The target was an mRNA interferase from Bacillaceae.

Target sequence: MNVNKGDVYLADLGKGIESEQGGIRPVVIVSNHINNCYSPTVTIVPVTGQITEAKLPTHVELGFLINQERKSVVLVEQIKTISKKRLLQFITSLDSKLIDEIDDSISIQMQLVDF

Starting antibody Fv, numbered sequentially along each chain: VH: QVQLQQSDAELVKPGASVKISCKASGYDFTRYFMHWAKQKPEQGLEWIGYINPSTGRTKYNEKFKGKATLTADKSSSTAYMQLNSLTSEDSAVYFCKRGSVGHWGQGTTLTVSS VL: DIQMTQSPASLSVSVGETVTITCRASENILGRLAWYQQKQGKSPQLLVYAADKLADGVPSRFSGSGSGTQYSLKINSLQSEDFGSYYCQHYSRYFLTFGGGTRLEIK

Predicted complex (target, then binder):
Amino acid sequence: MNVNKGDVYLADLGKGIESEQGGIRPVVIVSNHINNCYSPTVTIVPVTGQITEAKLPTHVELGFLINQERKSVVLVEQIKTISKKRLLQFITSLDSKLIDEIDDSISIQMQLVDF
Amino acid sequence: QVQLQQSDAELVKPGASVKISCKASGYDFTRYFMHWAKQKPEQGLEWIGYINPSTGRTKYNEKFKGKATLTADKSSSTAYMQLNSLTSEDSAVYFCKRGSVGHWGQGTTLTVSS
Amino acid sequence: DIQMTQSPASLSVSVGETVTITCRASENILGRLAWYQQKQGKSPQLLVYAADKLADGVPSRFSGSGSGTQYSLKINSLQSEDFGSYYCQHYSRYFLTFGGGTRLEIK
């Protein structure tokens, strides 16, 4: 299964606890090319439609890219590793501007840069 | 000791542009976002926007979109704010600040006068 | 947008008195609030961050408190060098919002 950084897949995240994003939802692939080619796992950030605007510096707005009827937001602070077997369906690929924005948010989450 | 040294006060005519500098020292310039704020006399502070100096990515307060342009030069550890199409409403003290909370530059007074 | 409502706008007090300044956020800011002191013609100086943590070098007569939408700065035994302006600022979003300020004057 070949996936690329910036791809959006529908994924089964299983049951979350408290504010964890769970269930079947869109995710963005954020793992590097070597991982995506050779590992049985990928690193992802979940997408939600429950908020329509960024609230934190680690949020990235997708607008209507995923769903023409509902604005969505990437919750970068909920970054996690999942099995490729959890990936159900390819949705789209994000442009380089959105990928860069997500990378910035990962850097904030990991404190590689202080907001 | 963290220092943010801003460029000198500017006196300019309406319609001109200015570029205010903020030279950072005493820390790793790429490890902190640089924010900018405006303060008019006897008025509060307004947030203008930020730049991530490591990537050049910016975000602006909607009120300042089109007015302000933020850039950064990693090699000189200097952040810049360009203000365009100046009017008397742009007369203020402008500050750079390191990160969302903490250290401020000394301020740059901009006077826009006919 | 988050509005920061600061009160009082001005306050006239004597040295040695205790002062409380309040700041209300229009939304929960999760304790991500700073207090600054600004002297005439100077840049703001950090007093308190994370609602209740004193910045390095700030005298212990300053203290911050609060949570959710309600926050306070308290100055015990006011000193002559404490007169000036005070601002609250949230940093719970990707944007920053400042309170309107409090001018603290000698009575």

All structures and binding effects described here came from computation, not from experiment.

## Design 1: H:R31F

Replacing H:Arg31 with phenylalanine had a strongly negative predicted effect (H: and L: mark the antibody's heavy and light chains, and unprefixed residues are the target's). In the starting antibody, which served as the first reference, this CDR-H1 arginine hydrogen-bonded to the backbone of Gln111 and Leu112, while its own backbone bonded to that of Asp114. The mutant could not be placed reliably on the target, perhaps because a rigid, neutral ring was a poor substitute for a flexible, charged side chain.

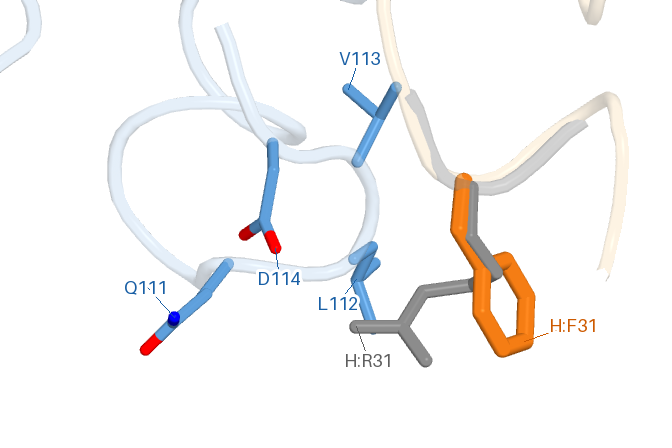
H:R31F is overlaid on the reference pose near Gln111, Leu112 and Asp114, with the old side chain gray, the new one orange and target residues blue. Only one of the repeated predictions is pictured each time, with dashes for its possible hydrogen bonds; a bond that most other predictions lack is treated as absent in the text.

## Design 2: H:R31K

With lysine at the same position, the predicted effect was about neutral. The backbone bond to Asp114 survived, but the bonds to Gln111 and Leu112 did not. This suggested that those two bonds mattered less than what lysine and arginine share, namely length and positive charge. The reference kept its arginine.

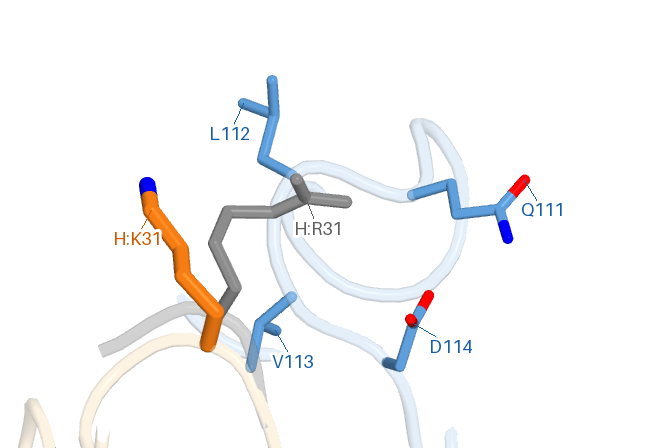
H:R31K is shown beside target residues Gln111 to Asp114.

## Design 3: H:K59Y

The predicted effect of H:K59Y, in CDR-H2, was strongly negative. H:Lys59 had formed a salt bridge with Glu101 on a target helix, and no dependable binding mode emerged with tyrosine. The missing charge or the added bulk could have been responsible.

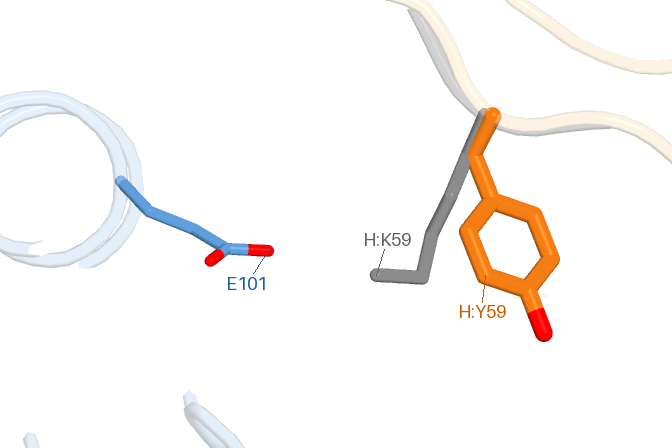
H:K59Y is superimposed on the reference pose next to target Glu101.

## Design 4: H:H35K

Changing H:His35 to lysine was essentially neutral in its predicted effect, and the mutation was not kept. The CDR-H1 histidine had rested against Phe115 and hydrogen-bonded to its backbone, whereas lysine retained only the packing. Nearby, H:Ser100 traded its packing against Phe115 for another bond to that backbone. L:Tyr94 gained contact with Leu56 and Phe115, and L:Arg93 lost contact with Lys55. These gains and losses apparently balanced out.

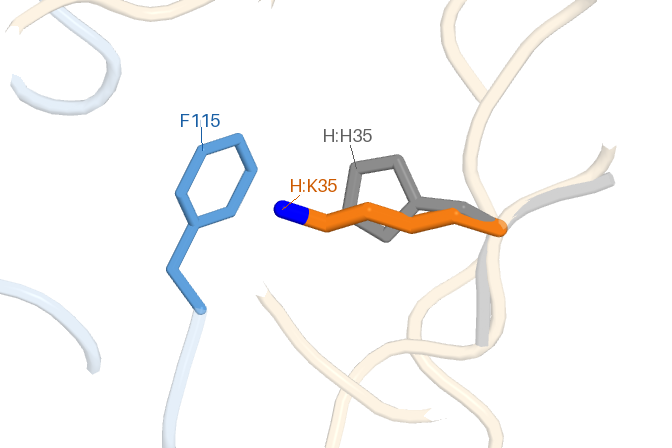
H:H35K is shown with target Phe115.

## Design 5: L:R93K

L:R93K, in CDR-L3, produced a large negative predicted effect. L:Arg93 had lain against Lys55 in a target loop, and with lysine the modelled complex became uncertain. Since the charge was preserved, the arginine's longer reach or flat guanidinium group probably mattered here.

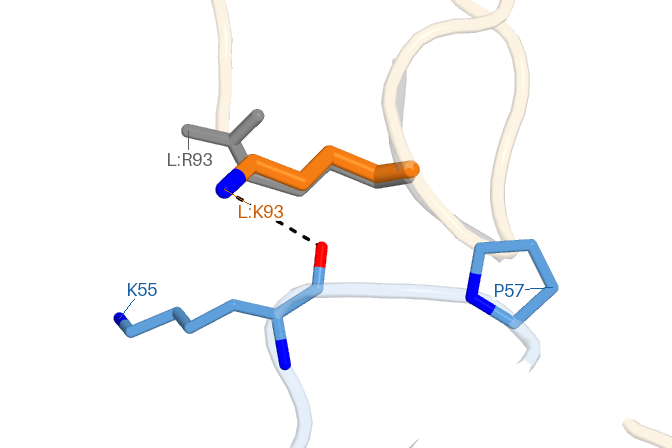
L:R93K appears alongside target Lys55 and Pro57.

## Design 6: H:S100L

Leucine in place of H:Ser100 gave a sharply negative predicted effect. This CDR-H3 serine had sat close to Phe115, both packing against it and sharing a backbone hydrogen bond with it. The mutant had no convincing placement on the target. A bulky, branched side chain may have prevented so close an approach.

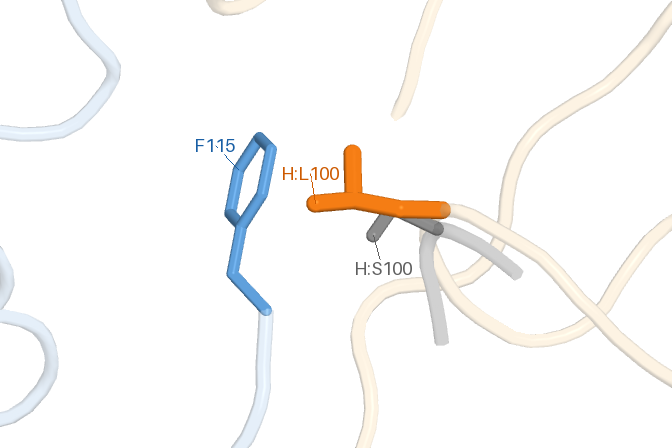
H:S100L is drawn next to target Phe115.

## Design 7: H:F33Y

For H:F33Y the predicted effect was positive, and this design became the reference. Tyrosine did what phenylalanine had done in CDR-H1, lying against the hydrophobic Ile108, Val113 and Phe115 and keeping a backbone hydrogen bond with Asp114.

The new contacts arose in the light chain, where L:Tyr94 began to pack against Lys55 and bond to it backbone to backbone. The added hydroxyl may have shifted how the antibody sat, although the contacts did not show how.

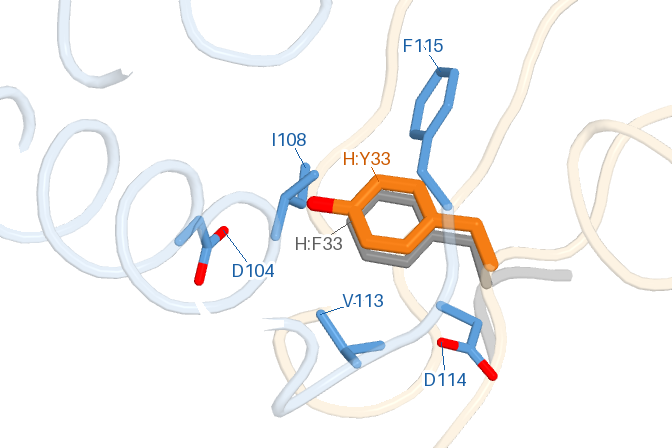
H:F33Y is shown among target Asp104, Ile108, Val113, Asp114 and Phe115.

## Design 8: L:S92H

Against the new reference, L:S92H had a strongly negative predicted effect. L:Ser92 in CDR-L3 had only grazed Leu56, yet the histidine variant could not be positioned with confidence. Losing so faint a contact would hardly explain this, and a lack of room for the ring seemed more likely.

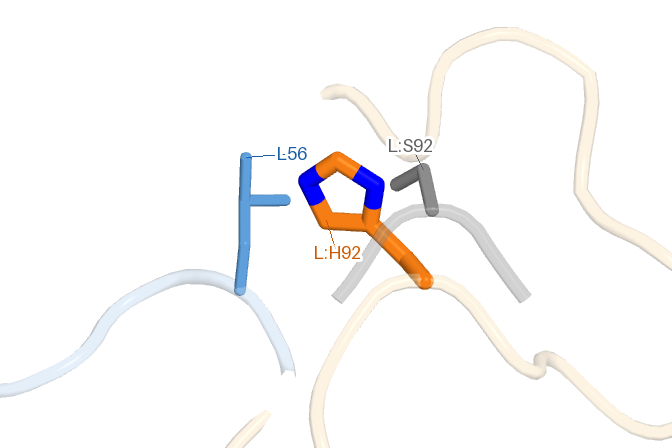
L:S92H is shown near target Leu56.

## Design 9: H:Y33E

The predicted effect was again strongly negative when H:Tyr33 became glutamate. No trustworthy complex was obtained once the ring against Ile108, Val113 and Phe115 was gone. Glutamate would cover that hydrophobic patch poorly, and its charge would be costly to bury, especially near the acidic Asp104 and Asp114.

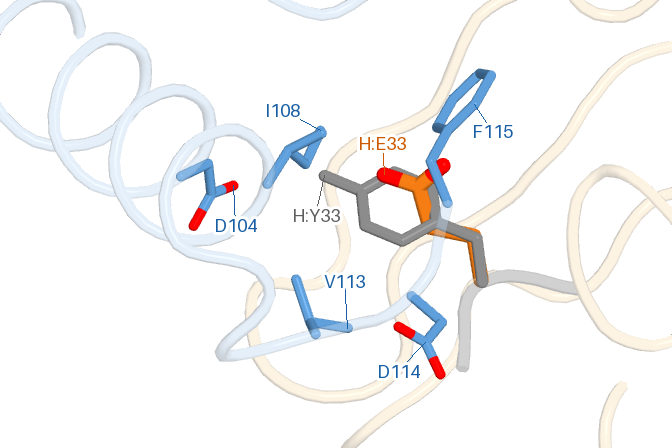
H:Y33E is overlaid on the reference pose among target Asp104, Ile108, Val113, Asp114 and Phe115.

## Design 10: H:G99L

A large negative predicted effect followed H:G99L in CDR-H3. Glycine had scarcely reached Phe115, whereas leucine packed against both Asp114 and Phe115. H:Ser100 gained a hydrogen bond to the Phe115 backbone, and H:His35 lost one. These contacts alone did not account for the size of the penalty. Leucine may have crowded the site or strained a loop that relied on glycine's flexibility, so that more contact came with a poorer fit.

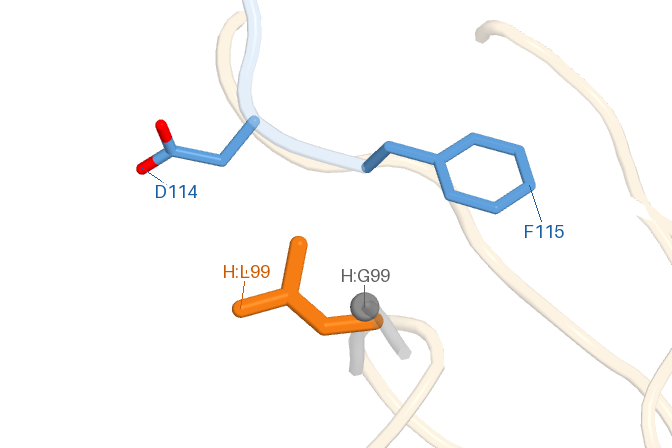
H:G99L appears with target Asp114 and Phe115.

## Design 11: H:R31I

Isoleucine at H:Arg31 had a strongly negative predicted effect. In this reference, the arginine bonded to the backbone of Leu112 and kept its main-chain link to Asp114. The isoleucine variant found no reliable binding mode. Like phenylalanine, and unlike the tolerated lysine, it removed a positive charge near Asp114, a plausible common cause.

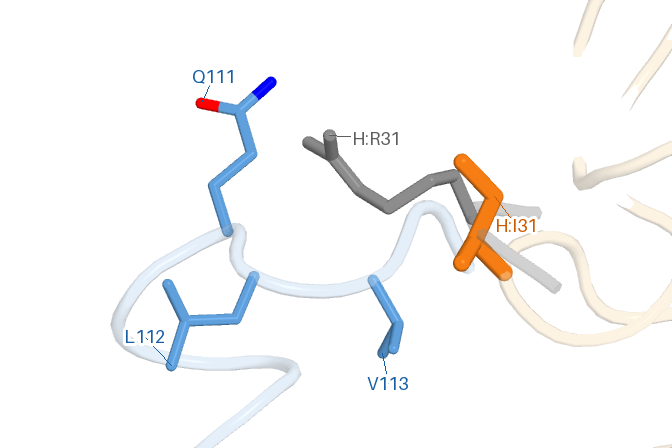
H:R31I is drawn beside target Gln111, Leu112 and Val113.

## Design 12: H:Y32H

Exchanging H:Tyr32 for histidine had a positive predicted effect, and the mutation joined H:F33Y in the reference. Both residues packed against Asp114 and hydrogen-bonded to it, so the contacts did not explain the gain. The smaller ring may have offered better bonding geometry, or taken on some positive charge beside the carboxylate.

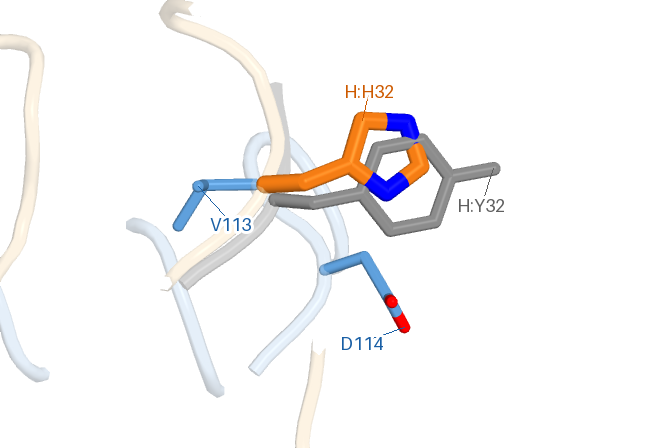
H:Y32H is shown with target Val113 and Asp114.

## Design 13: L:Y94P

The predicted effect of L:Y94P was heavily negative. The CDR-L3 tyrosine had lain along Ala54, Lys55 and Pro57, with a backbone hydrogen bond to Lys55. Proline gave up all of this and touched Phe115 instead. It lacks both an aromatic ring and a backbone NH, which probably made it a poor partner for that loop.

Changes elsewhere did not compensate. L:Leu30 reached Ala54, L:Ser92 bonded to the Lys55 backbone, and H:Arg57 gained a salt bridge with Asp100 while losing its packing against Glu101.

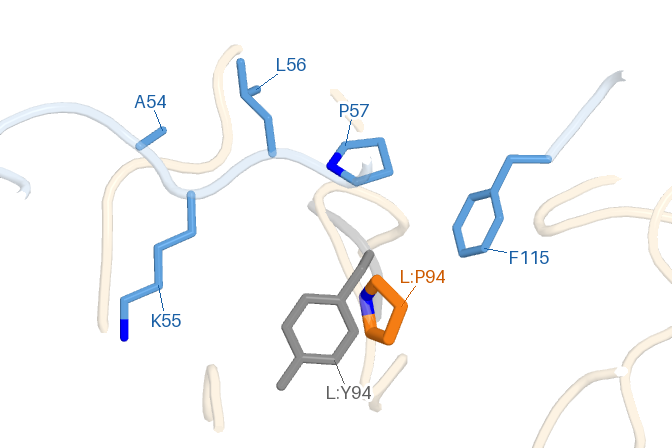
L:Y94P is shown with target Ala54 to Pro57 and Phe115.

## Design 14: H:H32M

With methionine replacing H:His32, the predicted effect was negative. Methionine still lay against Asp114 but lost the hydrogen bond that both tyrosine and histidine had made. The position therefore seemed to favor a side chain able to donate a hydrogen bond to the aspartate.

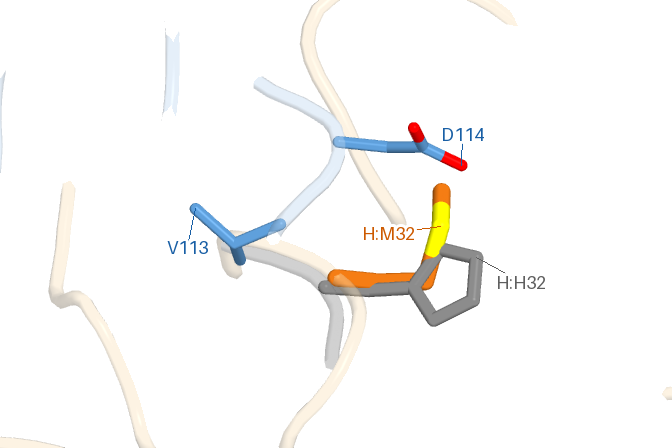
H:H32M appears beside target Val113 and Asp114.

## Design 15: H:R31Q

H:R31Q carried a strongly negative predicted effect. By now the arginine's only contact was its backbone bond to Asp114, which glutamine could in principle also make, yet the mutant's placement was unresolved. Direct contacts offered no explanation. Because polar glutamine fared as poorly as the hydrophobic replacements while lysine was tolerated, longer-range attraction to the acidic target surface was the likeliest reading.

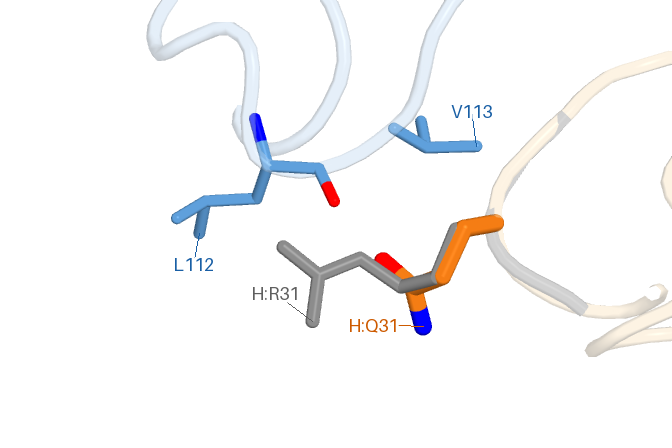
H:R31Q is superimposed on the reference pose near target Leu112 and Val113.

## Design 16: H:R57S

Shortening H:Arg57 to serine had a large negative predicted effect. This CDR-H2 arginine had stretched across Asp100, Glu101 and Asp104, forming a salt bridge with the last. Serine merely brushed Asp104, and L:Tyr94 also lost its packing and backbone bond with Lys55. The long, basic side chain appeared both to complement the acidic helix and to steady the wider interface.

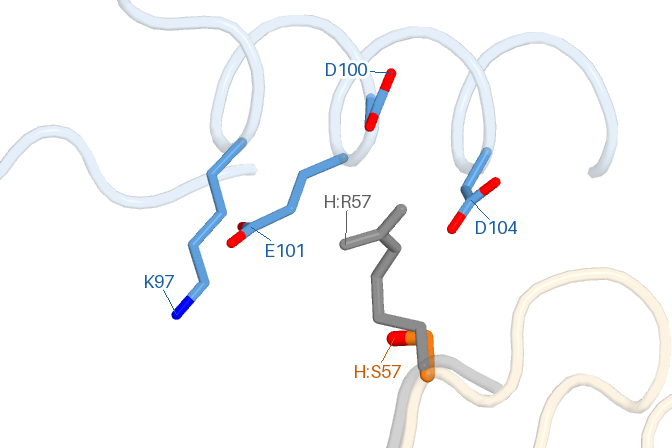
H:R57S is drawn with target Lys97, Asp100, Glu101 and Asp104.

## Design 17: H:Y33R

Arginine in place of H:Tyr33 was strongly negative in its predicted effect. Without the ring against Ile108, Val113 and Phe115, the antibody again had no well-defined position on the target. Both charges had now fared badly where phenylalanine and tyrosine fitted, pointing to a preference for an uncharged aromatic residue.

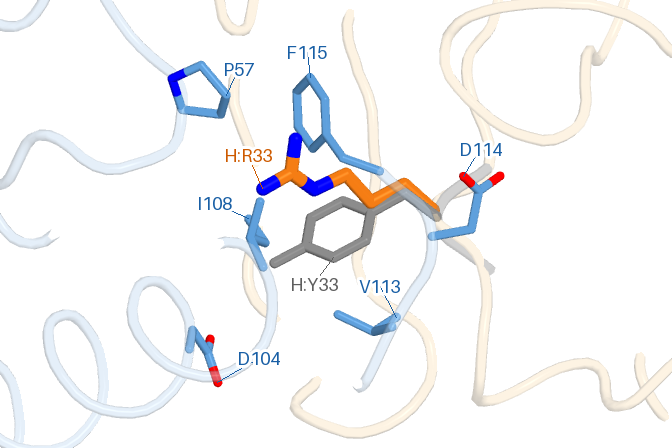
H:Y33R is overlaid on the reference pose among target Pro57, Asp104, Ile108 and Val113 to Phe115.

## Design 18: L:Y94W

L:Y94W had a positive predicted effect and was carried into the reference. Tryptophan kept the tyrosine's packing against Ala54, Lys55 and Pro57, along with the backbone bond to Lys55. It also reached Leu56 and hydrogen-bonded to the backbone of Ala54. The indole's broader surface and NH donor plausibly suited a loop offering both nonpolar side chains and accessible carbonyls.

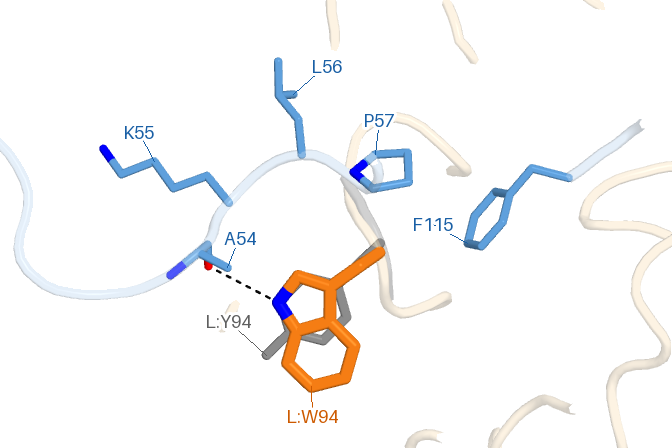
L:Y94W is shown with target Ala54, Lys55, Leu56, Pro57 and Phe115.

## What the predictions favored

The best design combined H:F33Y+H:Y32H+L:Y94W. Its predicted effect relative to the starting antibody was strongly positive, and its interface was modelled with confidence.

Final sequence: VH: QVQLQQSDAELVKPGASVKISCKASGYDFTRHYMHWAKQKPEQGLEWIGYINPSTGRTKYNEKFKGKATLTADKSSSTAYMQLNSLTSEDSAVYFCKRGSVGHWGQGTTLTVSS VL: DIQMTQSPASLSVSVGETVTITCRASENILGRLAWYQQKQGKSPQLLVYAADKLADGVPSRFSGSGSGTQYSLKINSLQSEDFGSYYCQHYSRWFLTFGGGTRLEIK

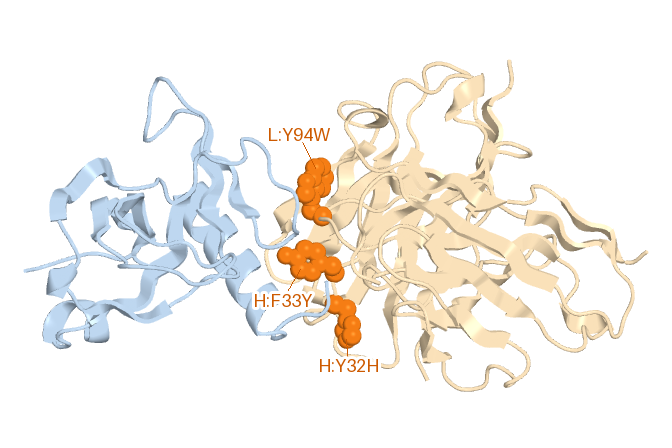
The whole final complex is shown with the target pale blue, the antibody pale orange and the side chains of H:F33Y+H:Y32H+L:Y94W as orange spheres.

Around the target's Ile108 and Val113 to Phe115, the predictions favored an aromatic ring at H:33, preferably tyrosine, and a hydrogen-bond donor for Asp114 at H:32, preferably histidine. They also favored arginine or lysine at H:31. H:His35, H:Tyr50 and H:Ser100 surrounded Phe115, with lysine tolerated at H:35 and H:Tyr50 left untested.

On the acidic helix, they favored the long, basic H:Arg57, accompanied in the final model by a hydrogen bond from H:Thr55 to Asp104. Lysine was preferred to tyrosine at H:59, although its salt bridge was absent from that model. Along the loop from Ala54 to Pro57, they favored a large aromatic residue at L:94, with tryptophan the best tried, and arginine over lysine at L:93.

The changes to avoid, by these predictions, were removing the positive charge at H:31, H:57 or H:59, placing a charge at H:33, giving up the hydrogen bond at H:32, and putting proline at L:94. Bulky replacements for H:Gly99, H:Ser100 and L:Ser92 were also disfavored, so those positions were best kept small.